# A minibinder against the helical face of a PTS EIIB domain

A leucine sits in the middle of this site, on a helix that also offers a methionine, a tyrosine and an isoleucine, with charged and polar residues around the rim. The target is a PTS EIIB type-4 domain-containing protein from unclassified Elusimicrobiota, and its partner is a helical minibinder of 69 residues. Every structure and every shift in binding here is computed, not measured.

Target sequence: MPIILARIDDRLVHGQVVEGWLRVINAGFIVVVNDAVAGDEMQSALYSISIPPGIKIECLTVRDAVKKFTCGYFEKEKVLVLFSNPSDVLELIKGGARLDSVNVGGLHFSEGKQQIGKGLSVDEQDVTALQEIAKAGVELEGRVLPMDERLNVIELIAKHYKKEN

Starting binder: REPRFEELAPGFSPAEREVLRRLWDQGPIKAIVNVLIEARYLGLPAEDDAELAAMERFVEKYVAWKRRQ

Predicted starting complex, target first:
Amino acid sequence: MPIILARIDDRLVHGQVVEGWLRVINAGFIVVVNDAVAGDEMQSALYSISIPPGIKIECLTVRDAVKKFTCGYFEKEKVLVLFSNPSDVLELIKGGARLDSVNVGGLHFSEGKQQIGKGLSVDEQDVTALQEIAKAGVELEGRVLPMDERLNVIELIAKHYKKEN
Amino acid sequence: REPRFEELAPGFSPAEREVLRRLWDQGPIKAIVNVLIEARYLGLPAEDDAELAAMERFVEKYVAWKRRQ
């Protein structure tokens, strides 16, 4: 299985957090799964410059990621896959890519979201997608940094998210 | 095998070079890249549009330079 970490982080590659994860996992390949990033040559170039030397990167639409993860394109790689939101993870799973666990690492506050934990603010779309991912048998663990406690994201939703009427 | 600033600087005005040099001295290409990510894609407080456009053109020159190596 080529995916050694699947992480949701709405800042994608930006910041020291991705470098911190790369130091503790043995990934040689970063895959950014995001339709907007895949269609933006400047943004893709900025991410390619940001990563440590010696690590490969591809920015893919969700559809192309489904194809590449299911056809063996990455079969000899150790991949860190990054998503900006839970809906894209769910689409990848529904397309046939296998995931055992997803790190919910950063969903930052913005208007319309409710905080459910450290660095985790969600709206109803996020909650629906996260619940669907869990129903597919995928662990959802909350950590910003590798050394943080693994939090159960579904439990955080149950305890802290208040459904709008 | 990183370029020197002087290898990328041709084609920029003196005002553009001043902004680019300041950032380059802080953390070369990655300092410029970080400003662009924050301003264009994260919605954080930003430089003016003309300075950001110069940074984008500078990054394009950096990518082209690296491709030729």
């Amino acid at each position: 299985m080529p995916i050694i970490l699947a992480r949701i982080d709405d800042r994608l590659v930006h910041g020291q957090v991705v470098e911190g994860w790369l130091r503790v996992i043995n990934a040689g390949f970063i895959v950014v799964v995001n339709d907007a990033v895949a269609g933006d040559e400047m943004q893709s170039a900025l991410y390619s410059i940001s990563i440590p030397p010696g690590i490969k990167i591809e920015c893919l639409t969700v559809r192309d990621a489904v194809k590449k993860f299911t056809c063996g394109y990455f079969e000899k790689e150790k991949v860190l896959v990054l998503f900006s939101n839970p809906s894209d993870v769910l689409e990848l799973i529904k397309g046939g890519a296998r995931l055992d666990s997803v790190n919910v690492g950063g969903l930052h506050f913005s208007e319309g979201k409710q905080q459910i934990g450290k660095g985790l603010s969600v709206d109803e779309q996020d909650v629906t997608a996260l619940q669907e991912i869990a129903k597919a048998g995928v662990e959802l663990e909350g950590r910003v940094l590798p050394m943080d406690e693994r939090l159960n994201v579904i439990e955080l939703i149950a305890k802290h998210y208040k459904k709008e009427n | 095998r990183e370029p020197r600033f002087e290898e990328l600087a041709p084609g920029f005005s003196p005002a553009e070079r001043e902004v680019l040099r300041r950032l380059w001295d802080q953390g070369p290409i990655k300092a410029i890249v970080n400003v662009l990510i924050e301003a264009r894609y994260l919605g954080l407080p930003a430089e003016d549009d003309a300075e950001l456009a110069a940074m984008e053109r500078f990054v394009e020159k950096y990518v082209a330079w690296k491709r030729r190596q």

That leucine is target L46, and the binder's helix 3 lies across it with V33, L36, I37 and Y41. At one end of helix 3, I29 and K30 meet target I49 and S50; at the other, E38 and L42 reach target H14. Helix 4 lies against target M42, L46 and I49. Each candidate is built on, and compared with, the best design so far, which I call the baseline.

## Helix 3 across the hydrophobic patch

Binding with V33F and L42H is predicted to worsen sharply. In the baseline, binder V33 rests against target L46 and I49, and binder L42 against target R11 and H14. The candidate has no reliable docked arrangement, so there are no new contacts to inspect. I suspect the phenyl ring is too bulky for the space between the helices, though the more polar histidine may contribute.

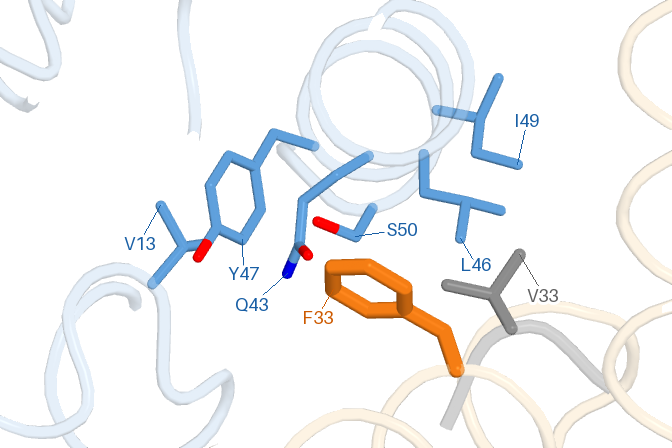
V33F, with the old side chain in gray, the new one in orange, and target residues including L46, I49 and S50 in blue. These views use one predicted model apiece and draw its polar contacts as dashes; the text goes by what most predictions agree on, which may be fewer bonds.

The pair V33Q and E38K seems to hurt modelled binding badly. Glutamine brings an amide to where valine touched the target's hydrophobic L46 and I49, and lysine reverses the charge of a side chain that hydrogen-bonded to target H14. Either could be costly, and the binder can no longer be placed with confidence.

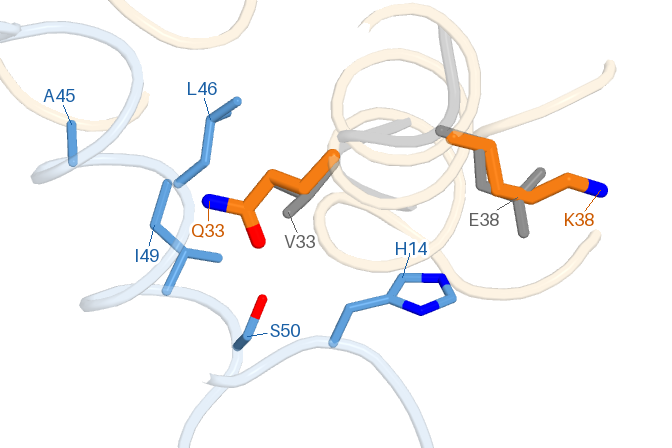
E38K and V33Q, laid onto the baseline's pose, with target H14, L46 and I49.

Predicted binding strength for the K30E and L42M candidate is lower than for the baseline. Binder K30 lay against target S50, whereas the glutamate only grazes target I49. The new methionine keeps the leucine's contacts with target R11 and H14, but nearby, binder E38 stops packing against H14 and binder Y41 loses its hydrogen bond and packing with target D40. Both ends of the helix appear to loosen.

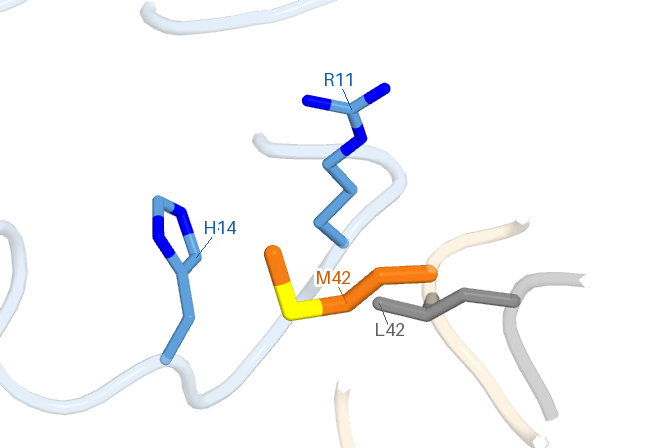
L42M beside target R11 and H14.

With I29V and I37R on the binder, computed binding is far down. Binder I29 touched target I49, and binder I37 nestled among target H14, L46 and Y47. No trustworthy complex emerges. Burying an arginine in that largely nonpolar spot seems a likelier problem than trimming a methyl group at position 29, but the swaps are not separated.

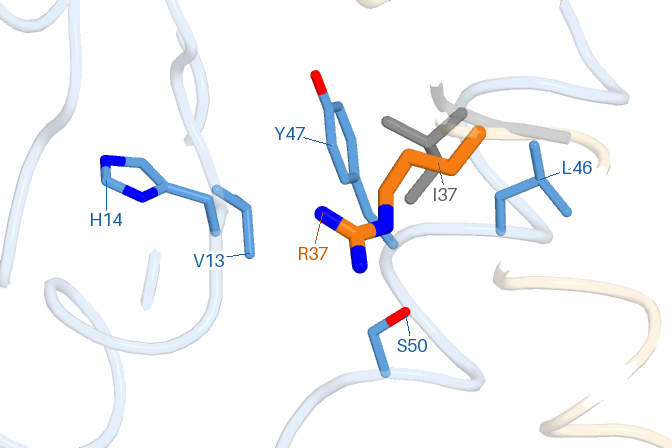
I37R among target H14, L46 and Y47.

The V33G and L42A candidate is predicted to be affinity-lowering. Glycine gives up the valine's contact with target I49 and only brushes L46. Alanine still touches target R11, and makes a backbone hydrogen bond to it, but no longer reaches H14. Again binder E38 loses its packing on target H14, and binder Y41 lets go of target D40. Lost packing and glycine's poor helix propensity are both plausible costs.

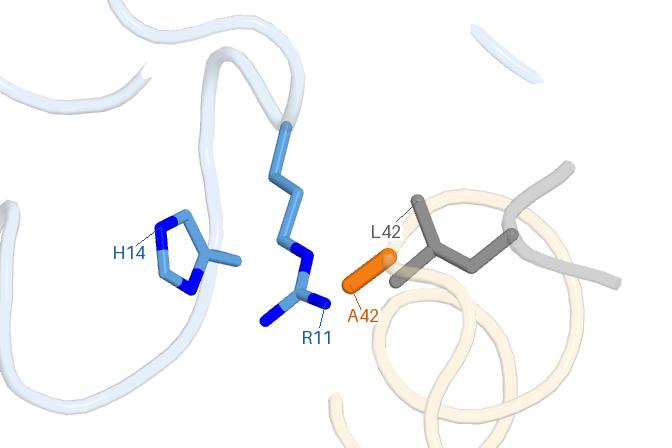
L42A with target R11 and H14.

## Where helices 3 and 4 share the surface

Binding with I37V and E56I is expected to worsen greatly. Valine retains target L46 but loses the isoleucine's reach to H14 and Y47, and binder I56 scarcely meets target M42, against which the glutamate packed. Binder E38's packing on target H14 and Y41's hold on target D40 also go. Binder R40 now forms a salt bridge with D40, lies against target M42 and hydrogen-bonds to target Q43, but these gains evidently do not compensate.

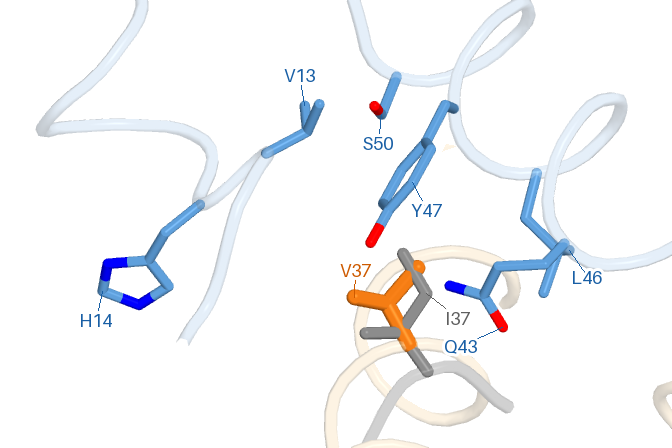
I37V facing target H14, L46 and Y47.

Together, Y62E and V63I seem to do heavy damage to predicted binding. The binder's tyrosine covered target I49, which the glutamate hardly reaches. Position 63 moves the other way, from skimming target A45 and I49 to packing properly on I49, while binder E56 loses target M42. My reading is that a slightly larger neighbour cannot make up for replacing an aromatic ring with a charge beside a hydrophobic residue.

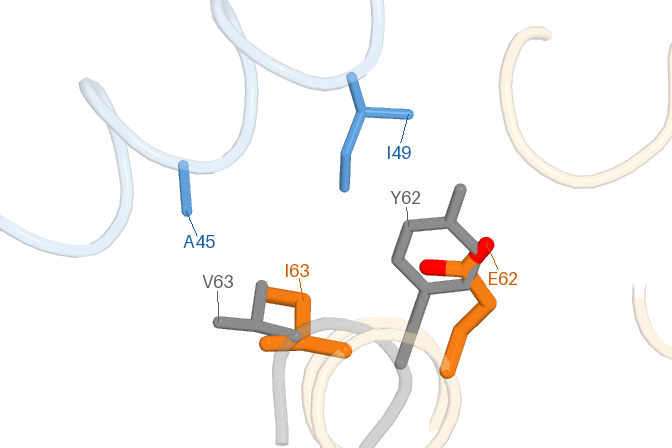
V63I and Y62E near target A45 and I49.

Modelled binding strength for V33I with E56L is much lower than for the baseline. Binder V33 sat on target L46 and I49, and E56 on target M42; their replacements cannot be located reliably on the target. Both swaps add hydrophobic character opposite hydrophobic residues, so matching polarity is clearly not enough. Position 33 may lack room for even one more methyl group, or the glutamate may matter more than its modest contact suggests.

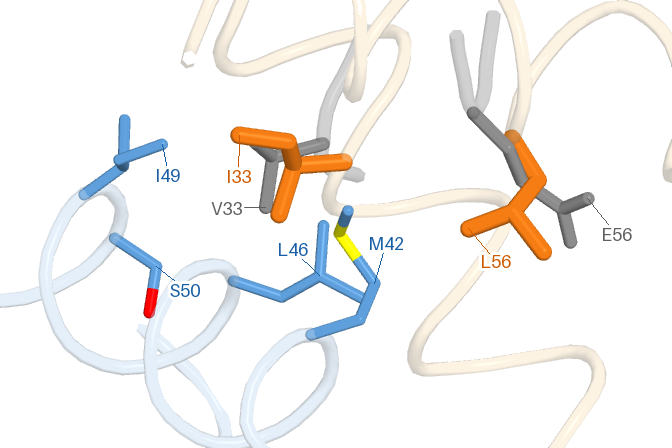
V33I and E56L with target M42, L46 and I49.

## The rim and centre of the helix 3 face

With E18R and E38D on the binder, predicted binding is up, and both swaps enter the baseline. Position 18, on helix 2, has no persistent target contact before or after. The shorter aspartate gives up E38's hydrogen bond and packing with target H14. Meanwhile binder Y41 releases target D40 and Q43, and binder R40 takes over, with a salt bridge to D40, a hydrogen bond to Q43 and packing on target M42. Releasing H14 may let the helix settle differently, this time with I37 and E56 still present. The altered residues' own contacts do not explain the gain, and an effect of the charge reversal at 18 remains possible.

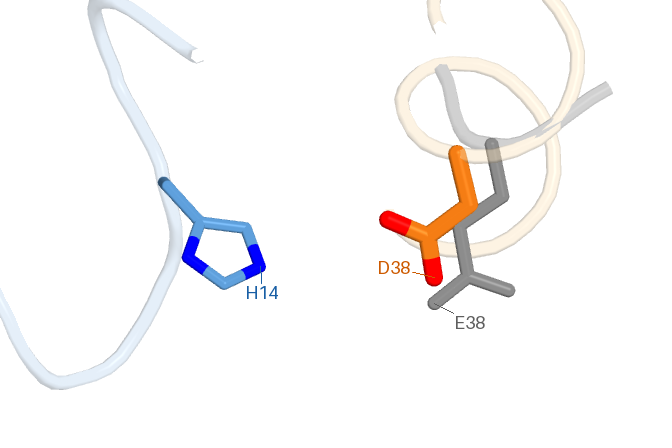
E38D beside target H14.

The V33A and I37L candidate is computed to be affinity-enhancing, and it becomes the baseline, retaining R18 and D38. Alanine keeps the valine's contact with target I49 but drops L46. Leucine lies against target L46 and Y47, as isoleucine did in the previous baseline, and binder Y41 gains a hydrogen bond to target H108. Both swaps replace β-branched residues with better helix formers, and the smaller one at 33 may let the helix seat more comfortably. The credit belongs to the pair.

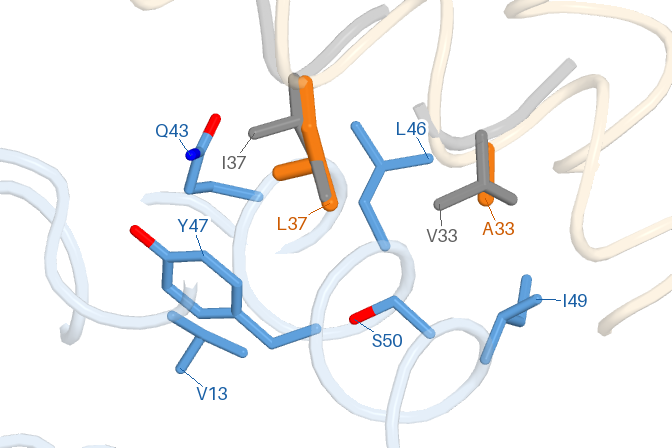
I37L and V33A against target L46, Y47 and I49.

Binding with K30R and Y41W is predicted to hold about level, so the baseline stays as it is. By now binder K30 makes a salt bridge with target E19 and a hydrogen bond to the backbone of target S50. Arginine preserves both, shifting its packing from S50 to target I49. Tryptophan keeps the tyrosine's contact with target R11 and trades the hydrogen bond to target H108 for packing on H108 and target D10. It looks like an even exchange between similar side chains.

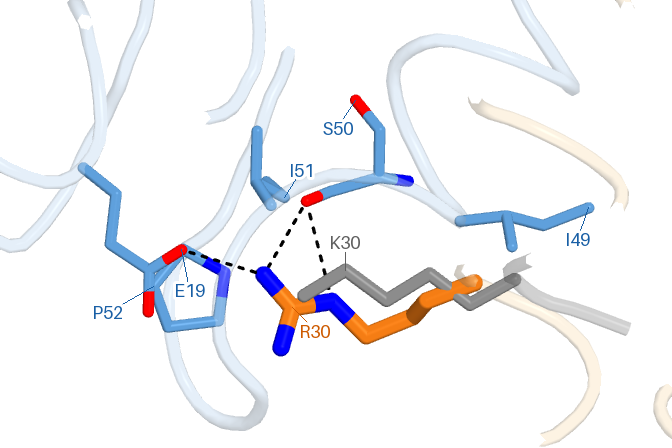
K30R with target E19, I49 and S50.

The combination of A33I and V59Q seems to hurt computed binding severely. Binder A33 touched target I49, and V59 sat on target M42 and L46; the candidate finds no convincing placement. Glutamine puts a polar group into a greasy contact, while isoleucine restores bulk at 33. Every residue larger than valine tried there has accompanied an uncertain complex, which suggests a size limit, although each came with a second swap.

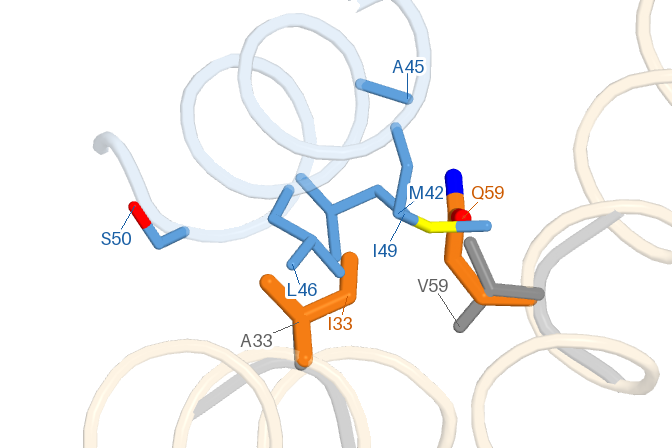
V59Q and A33I, superposed on the baseline's pose, with target M42, L46 and I49.

## The charged flanks and their hydrophobic neighbours

Expected binding strength for N34Q with R40L is lower than for the baseline. Binder N34 only skimmed target S50, and glutamine makes no lasting contact. Leucine forfeits everything the binder's arginine did with target D40, M42 and Q43. Binder Y41 returns to D40 and Q43, leaving target R11 and H108, and binder K30 loses its salt bridge to target E19. The arginine may therefore help set the position of the whole helix.

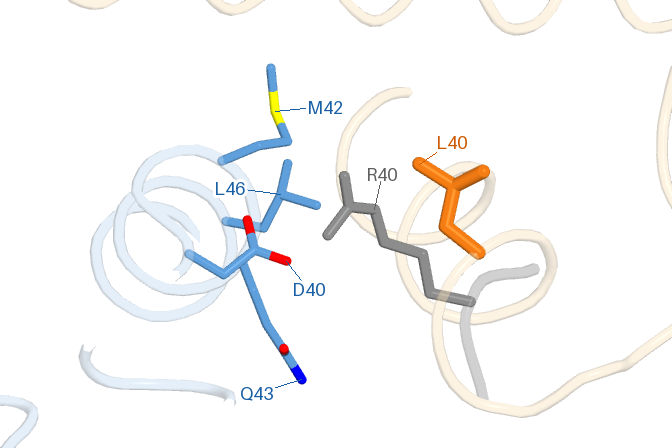
R40L near target D40, M42 and Q43.

With K30Y and R40S on the binder, modelled binding falls steeply. Tyrosine loses the lysine's links to target E19 and S50 and merely brushes I49. Serine still hydrogen-bonds to target Q43, but lacks the arginine's salt bridge with target D40 and its packing on M42. Removing the positive charge opposite each of these acidic residues is the natural explanation.

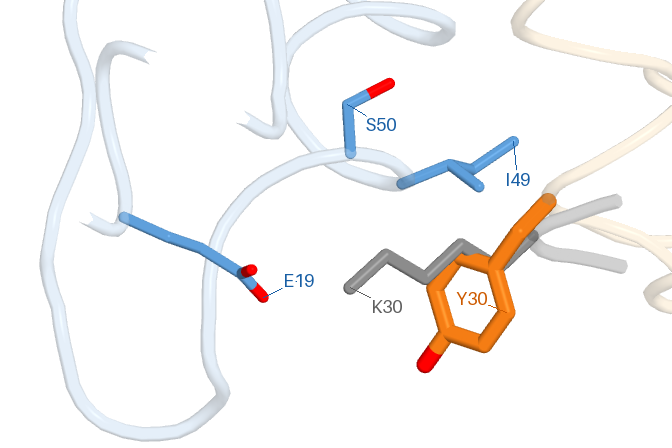
K30Y with target E19, I49 and S50.

The L36R and R40A candidate is predicted to be strongly affinity-lowering. Binder L36 lay on target L46, and R40 engaged target D40, M42 and Q43; after the swaps, the docking is too uncertain to read. In effect the arginine moves back one helical turn, which probably takes it from its acidic partner and sets it against the central leucine.

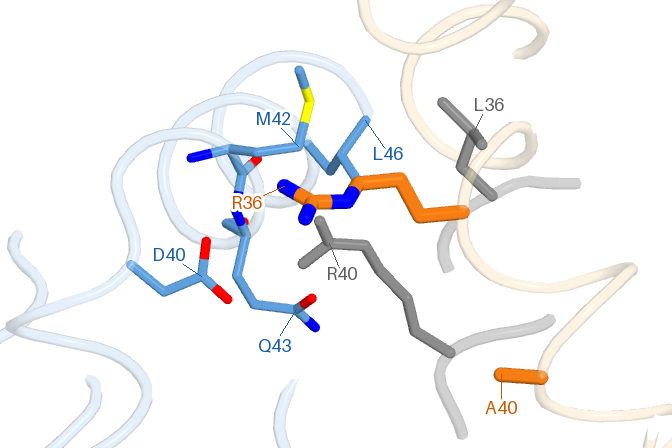
R40A and L36R, overlaid on the baseline's pose, with target D40, M42, Q43 and L46.

Binding with K30F and L36M worsens in the prediction. Phenylalanine still rests on target S50, but cannot supply the lysine's hydrogen bond to that backbone or its salt bridge to target E19. Methionine keeps the leucine's contact with target L46 and adds target M42, while binder Y41 loses its hydrogen bond to target H108. The added packing apparently fails to repay the lost polar interactions.

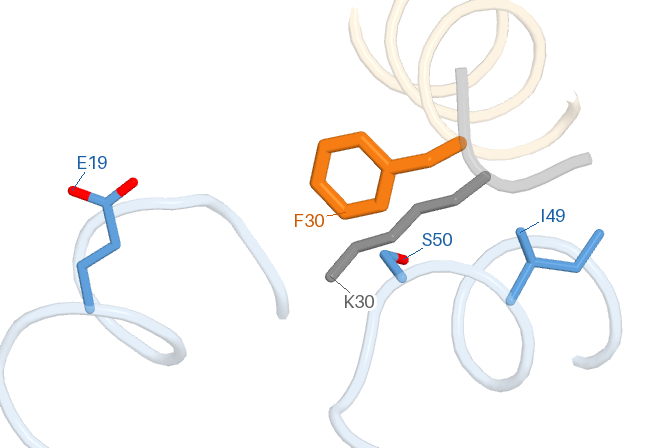
K30F beside target E19, I49 and S50.

The swaps L36Y and Y62S seem very harmful to predicted binding. Binder L36 and Y62 covered target L46 and I49 respectively, and without them no dependable complex is modelled. A tyrosine may be too large at 36, and a serine too small and polar at 62, but I cannot apportion the loss.

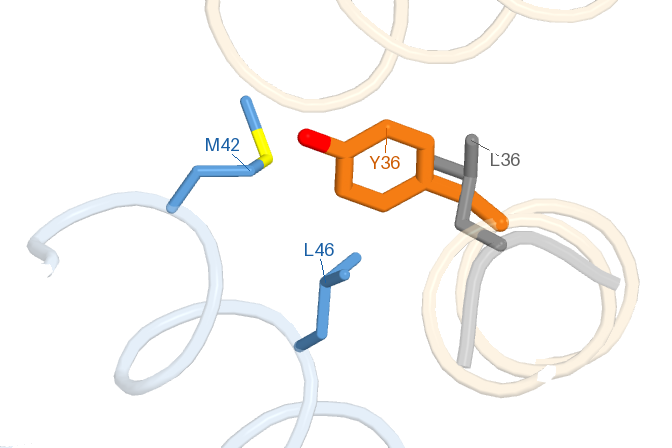
L36Y, placed on the baseline's pose, with target M42 and L46.

## The whole interface

The best design overall carries E18R, V33A, I37L and E38D, and it is predicted to bind far better than the starting binder, with a confidently modelled interface.

Final binder: REPRFEELAPGFSPAERRVLRRLWDQGPIKAIANVLLDARYLGLPAEDDAELAAMERFVEKYVAWKRRQ

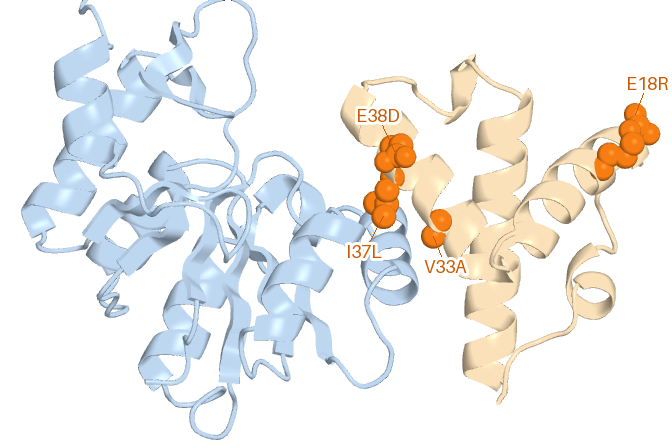
The whole final complex, with the target in pale blue, the binder in pale orange and the side chains that differ from the start as orange spheres.

The predictions favor a closely fitted hydrophobic centre. Binder L36 and L37 cover target L46, with L37 also reaching Y47. Binder I29, a small A33 and an aromatic Y62 surround target I49. On helix 4, V59 spans target M42 and L46, while E56 and E60 lie against M42.

On the flanks they favor long, positively charged side chains: lysine or arginine at binder position 30 for target E19 and the S50 backbone, and arginine at 40 for target D40 and Q43. Tyrosine or tryptophan at binder position 41 suits target R11 and H108. Contact with target H14 appears dispensable.

Because the swaps came in pairs, lessons about single positions remain inferences. With that caution, the predictions argue against glycine or anything larger than valine at 33, a shorter side chain at 37, a large ring at 36, and isoleucine or leucine at 56. They favor keeping charged and strongly polar side chains out of 36, 37, 59 and 62, and keeping the positive charges at 30 and 40.